Changing a nanobody against a DUF2007 protein

The starting design was a nanobody (VHH) with no reliably placed position on its target, a DUF2007 domain-containing protein from Atribacterota. All structures and binding outcomes here were predicted by computation, not measured.

Target sequence: MDYQTVKLAQNNIEAELIKGFLEAEGINVILKPSTQPYGGIAYFGDTGPIEVQVKENQVLQAKSIIHDMEIKPVE

Starting nanobody: QLQLVESGGGLVQAGGSLRLSCTASGSYNLIGWFRQGPGKEREFVAVIVTGSGRTYYVDSVKGRFTISRDNAKNTLYLQMNSLKSEDTAVYYCAAFEELGGGWTPYWGKGTRVTVSS

Residues are numbered sequentially along each chain, not by an antibody scheme. Each candidate changed binder residues in the working design, meaning the best nanobody so far.

The first candidate combined S27->G, Y28->W, G51->T and F96->S, at positions with no assignable contacts. Its predicted binding underperformed the starting design's. It also lacked a dependable placement, so contacts could not explain the loss.

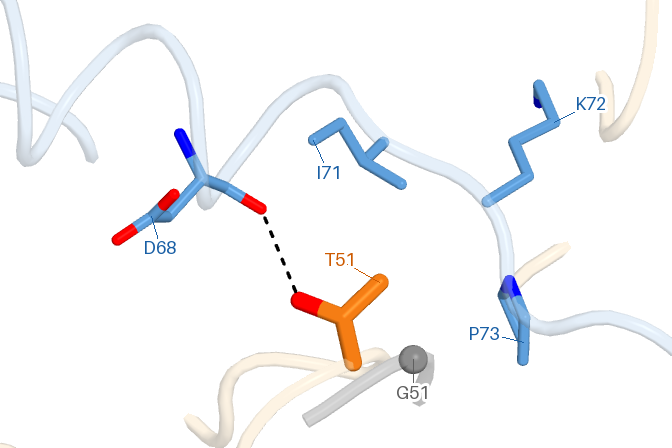
G51->T is shown with target D68, I71, K72 and P73, with the old residue gray, the new one orange and the target's residues blue. These views use one predicted model apiece and draw its polar contacts as dashes; the text follows the consensus of the predictions, so the two can differ.

G102->K put a long, positive side chain on a glycine with no established partner. With it introduced, predicted binding was essentially unchanged. No clear interface emerged, and the starting design was kept.

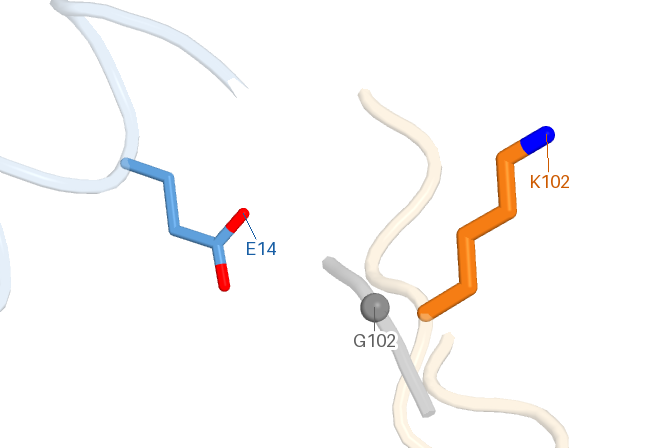
G102->K is shown with target E14.

V49->I, Y56->F, E98->Y and W103->L came together, again with no earlier contacts to compare. The modelled interaction gained strength, and this became the working design. The nanobody now sat in a definite position, with I49 against target F21, D68 and M69, and F56 against target F21, A24 and E25. Binder Y98 hydrogen-bonded to target K7 and E70, and the backbone of L103 to target E14. More hydrophobic side chains around target F21 may have helped, as may removing a negative charge near target glutamates, but no single change could be credited.

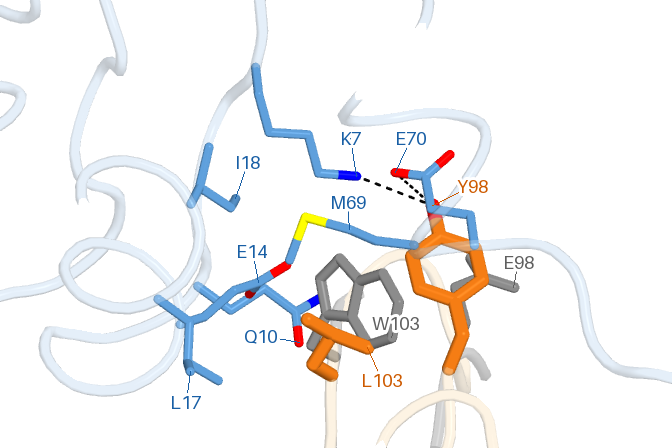
W103->L and E98->Y are shown with target K7, E14, L17 and E70.

I49->Y, G51->L, F96->M and L103->R followed. Binder I49 and L103 had the contacts just described, G51 grazed target P73, and F96 rested on target I13 and L17. Predicted binding dropped, and the placement became uncertain. Disturbing several packed side chains at once may have spoiled the fit.

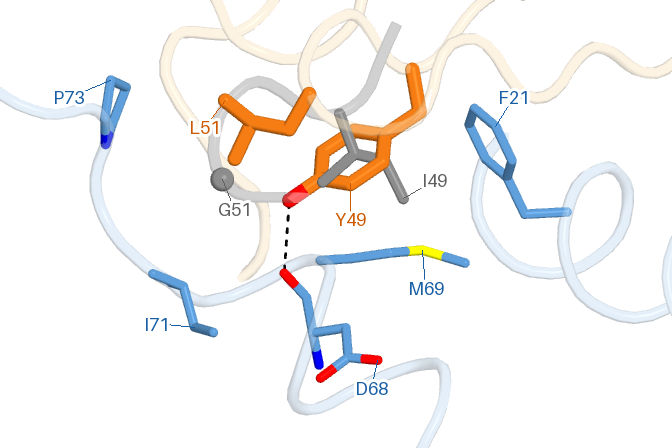
I49->Y and G51->L are shown with target F21, D68, M69 and P73.

The next candidate carried S27->R, Y28->R, L30->D and G101->N. Binder S27 had hydrogen-bonded to target K72, Y28 had brushed target K72 and P73, L30 had lain against target F21 and M69, and the G101 backbone had bonded to target K7. Its computed binding fell far short of the working design's, with no settled placement. Aspartate against a hydrophobic surface and arginines near a lysine were both plausible costs.

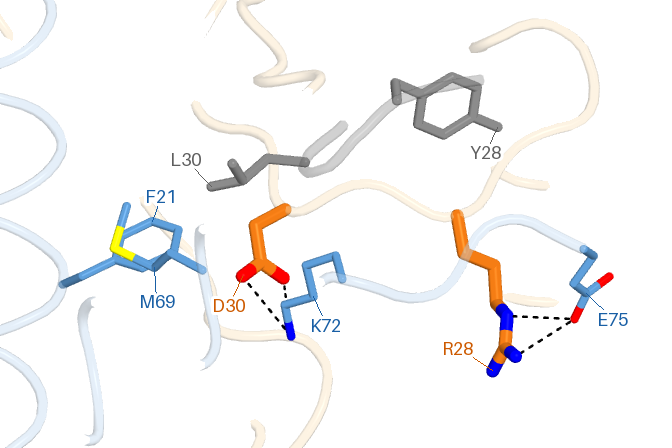
L30->D and Y28->R are shown with target F21, M69, K72 and E75.

N29->W replaced an asparagine that touched target K72 and hydrogen-bonded to the target backbone at M69, E70 and I71. The change weakened predicted binding and left the nanobody's position unresolved. A bulky indole probably could not reproduce the small amide's bonds.

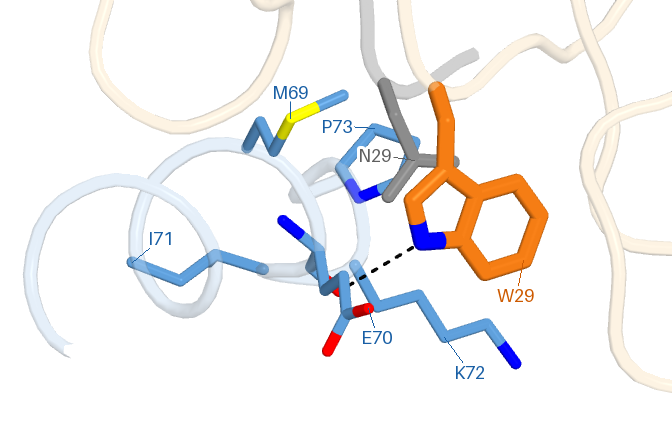
N29->W is shown with target M69, E70, I71 and K72.

S27->D, N29->D, S52->Y and G102->P were tried together. Binder S27 had hydrogen-bonded to target K72, N29 to the target backbone and S52 to target D68, while G102 skimmed target Q10 and E14. The modelled interaction lost much of its strength, and no reliable arrangement remained. Aspartate cannot donate hydrogen bonds as asparagine does, and proline restricts a loop, though neither effect was isolated.

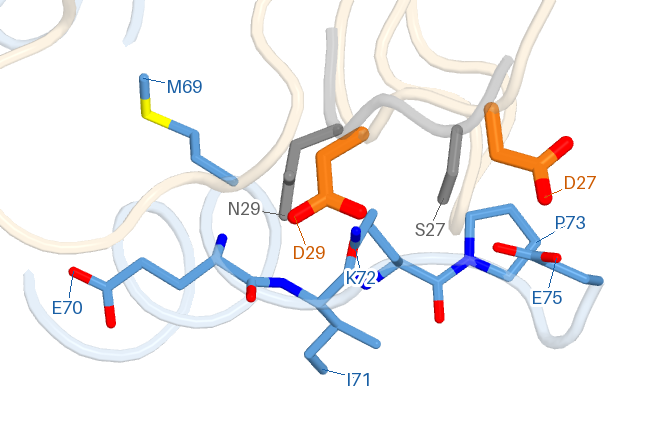
N29->D and S27->D, laid onto the earlier design's pose, are shown with target M69, E70, I71 and K72.

G51->I added a side chain where glycine had only grazed target P73. Predicted binding rose, and the change was carried forward. I51 settled against target D68, I71 and P73, and this packing apparently outweighed the loss of binder S52's hydrogen bond to D68. Threonine and leucine had appeared here only alongside other changes, so those losses said little about this position.

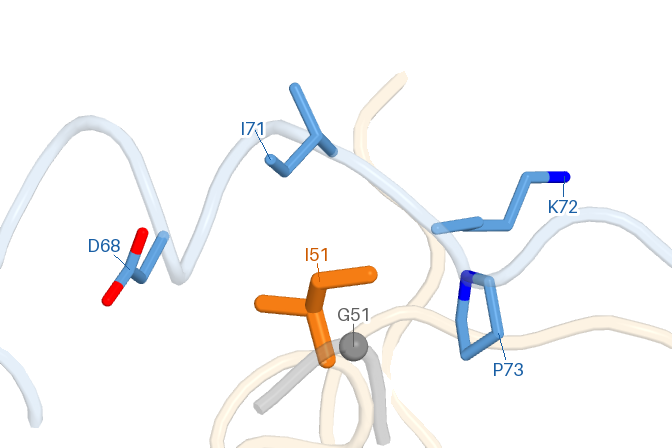
G51->I is shown with target D68, I71, K72 and P73.

Another candidate joined G26->R, I49->Y, R54->F and F56->H. Binder G26 had lightly touched target E75, and R54 target F21, E25, I65 and D68, while I49 and F56 both pressed on target F21 and nearby residues. Its predicted binding greatly underperformed the working design's, and it could not be placed with confidence. Altering so much around target F21 was a likely cause.

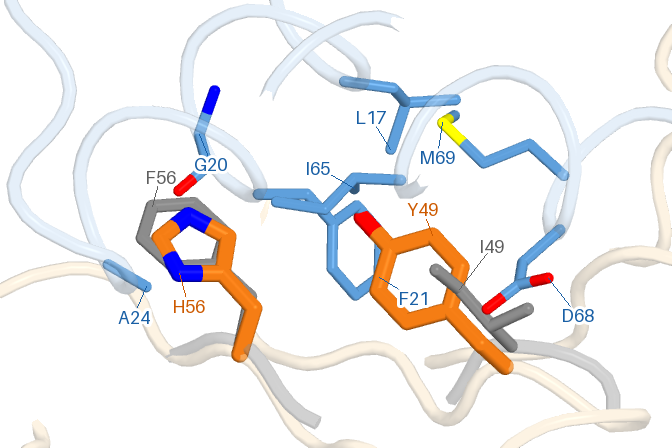
I49->Y and F56->H, laid onto the earlier design's pose, are shown with target G20, F21, A24, D68 and M69.

S52->K replaced a serine that by now scarcely reached target D68. With lysine introduced, predicted binding improved greatly, and this became the working design. K52 lay against D68 and formed a salt bridge with it, suggesting that a long, positive side chain suited this acidic spot. Binder S27 also gained packing on target P73 and a bond to the V74 backbone. Binder N29 traded its bonds to the target backbone at M69 and E70 for one at D68, and lost touch with target K72.

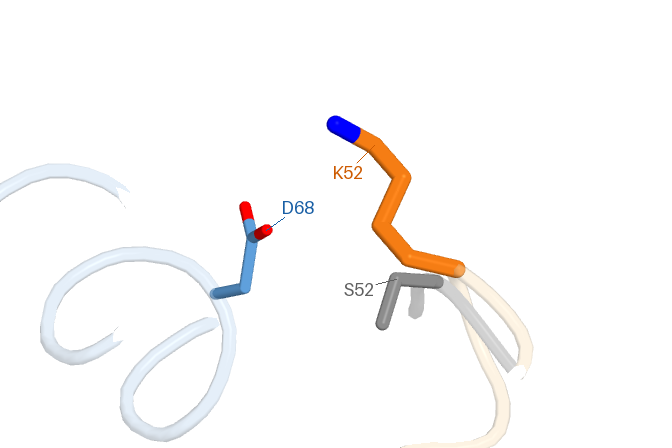
S52->K is shown with target D68.

K52->H then exchanged the lysine paired with target D68 for histidine. The computed interaction lost a great deal of strength. H52 still touched D68 and hydrogen-bonded to it, but the salt bridge was gone. Histidine is shorter and mostly neutral, so charge and reach probably mattered, although other contacts shifted too, including the loss of binder R54's packing on target F21.

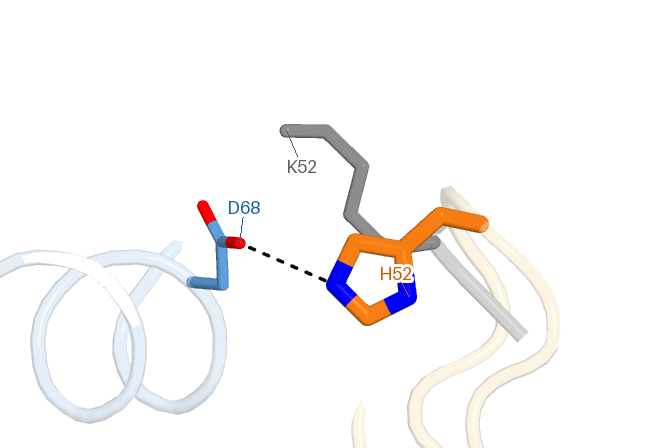
K52->H is shown with target D68.

L99->R altered a leucine in marginal contact with target K72. Predicted binding stayed level, and leucine was kept. R99 found no consistent partner, suggesting that a positive charge offered little without a suitably placed acid.

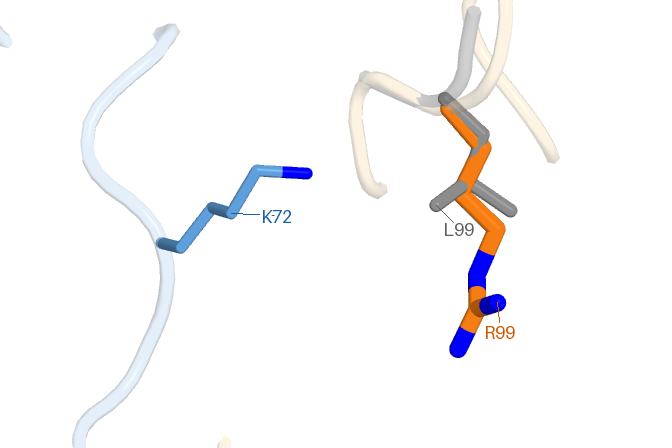
L99->R is shown with target K72.

L30->V shortened a side chain resting on target F21. The candidate's modelled binding paralleled the working design's, and it was not adopted. V30 met target L17 and M69 instead, while contacts elsewhere were both gained and lost. Either aliphatic residue seemed able to use this hydrophobic patch.

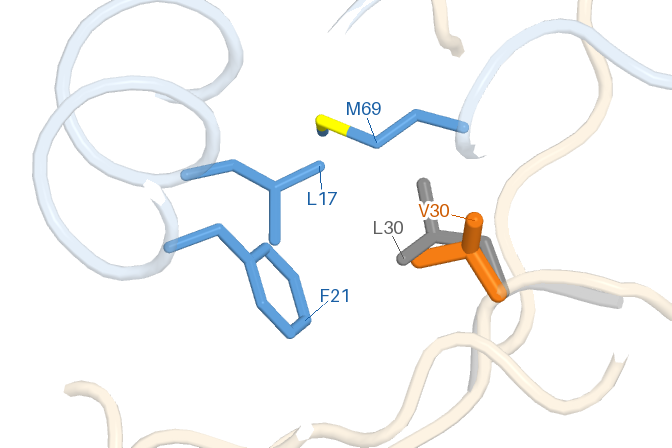
L30->V is shown with target L17, F21 and M69.

F56->H, now on its own, changed the ring covering target L17, G20 and F21. With histidine in place, predicted binding was weakened. H56 kept G20 and F21 and hydrogen-bonded to the G20 backbone, but lost L17. Binder F44 also lost target E16, and G101 its bond to target Q10. The new polar contact apparently did not repay these losses.

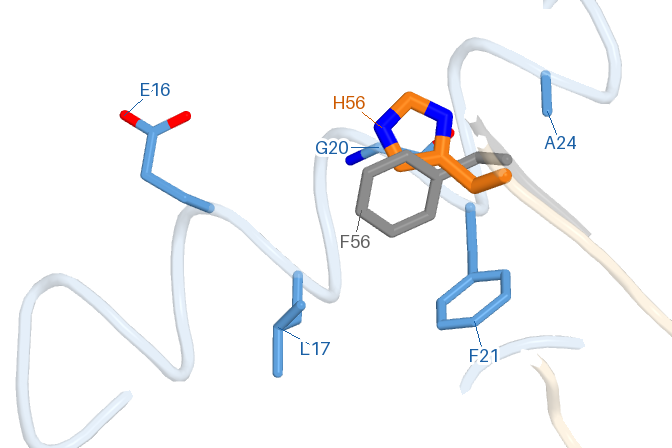
F56->H is shown with target L17, G20 and F21.

Y98->N removed a ring that lay against target E14, M69 and E70 and hydrogen-bonded to E14. The modelled interaction lost strength. N98 bonded to the target backbone at E70 and touched target K72, but was probably too small to span the surface that tyrosine had covered.

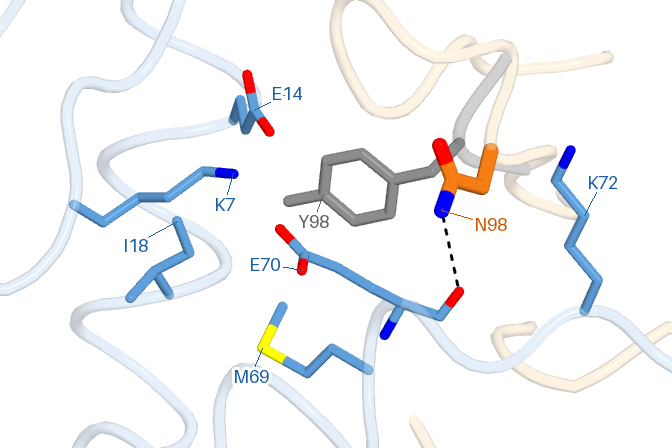
Y98->N is shown with target E14, M69, E70 and K72.

I49->T, R54->S, G101->L and G102->D came as a group. Binder I49 had sat on target F21, D68 and M69, and R54 had touched target F21 and I65 while forming salt bridges with E25 and D68. The G101 backbone had bonded to target Q10, which G102 brushed. Predicted binding dropped sharply, leaving no trustworthy placement. Removing the arginine's charge and shrinking the isoleucine were plausible causes, but the glycine changes could also have contributed.

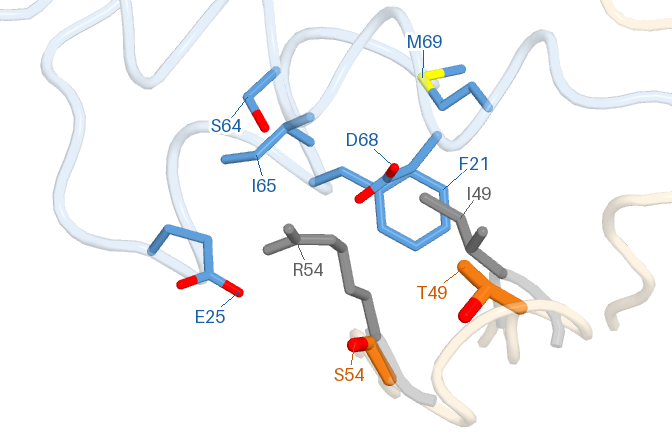
R54->S and I49->T, laid onto the earlier design's pose, are shown with target F21, E25, D68 and M69.

L99->I reshaped the leucine that grazed target K72. Its computed binding matched the working design's, and leucine again stayed. Like arginine, I99 made no lasting contact, so this side chain probably contributed little.

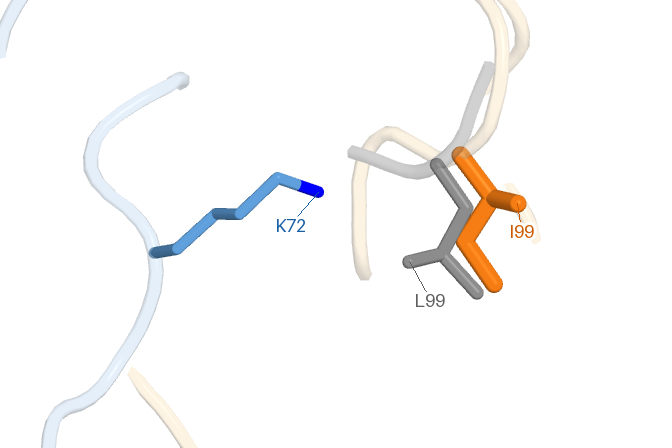
L99->I is shown with target K72.

The best design overall was the one produced by S52->K, which also carried V49->I, G51->I, Y56->F, E98->Y and W103->L. It had a confidently modelled interface and was predicted to bind far better than the start.

Final nanobody: QLQLVESGGGLVQAGGSLRLSCTASGSYNLIGWFRQGPGKEREFVAVIITIKGRTFYVDSVKGRFTISRDNAKNTLYLQMNSLKSEDTAVYYCAAFEYLGGGLTPYWGKGTRVTVSS

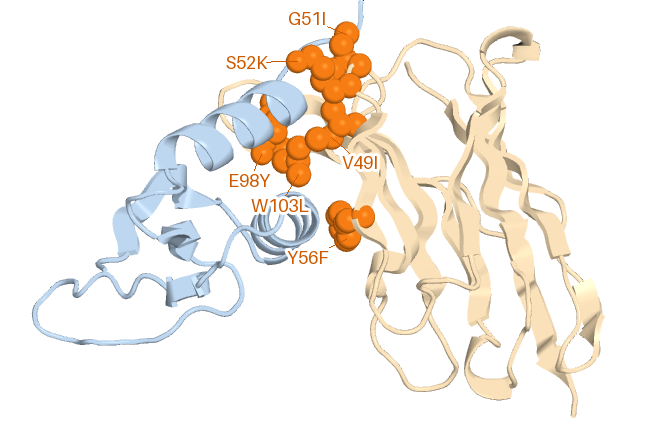
The final complex is shown with the target pale blue, the binder pale orange and the side chains that differ from the start as orange spheres.

For this target, the predictions favor hydrophobic cover over its helical residues I13, L17, F21 and M69, supplied by binder L30, F44, V47, I49, F56 and F96, with I51 reaching target I71. Beside that patch they favor long, positive side chains: K52 for target D68 and, on less direct evidence, R54 for target E25 and D68. They also favor a small amide at binder position 29 to bond with the target backbone, and tyrosine at 98 to span target E14, M69 and E70. Binder position 99 tolerated both substitutions, and 30 accepted valine. The predictions argue against histidine at 52 or 56, tryptophan at 29 and asparagine at 98. More tentatively, since these changes came only in groups, they disfavor an acid at 29 or 30 and tyrosine or threonine at 49.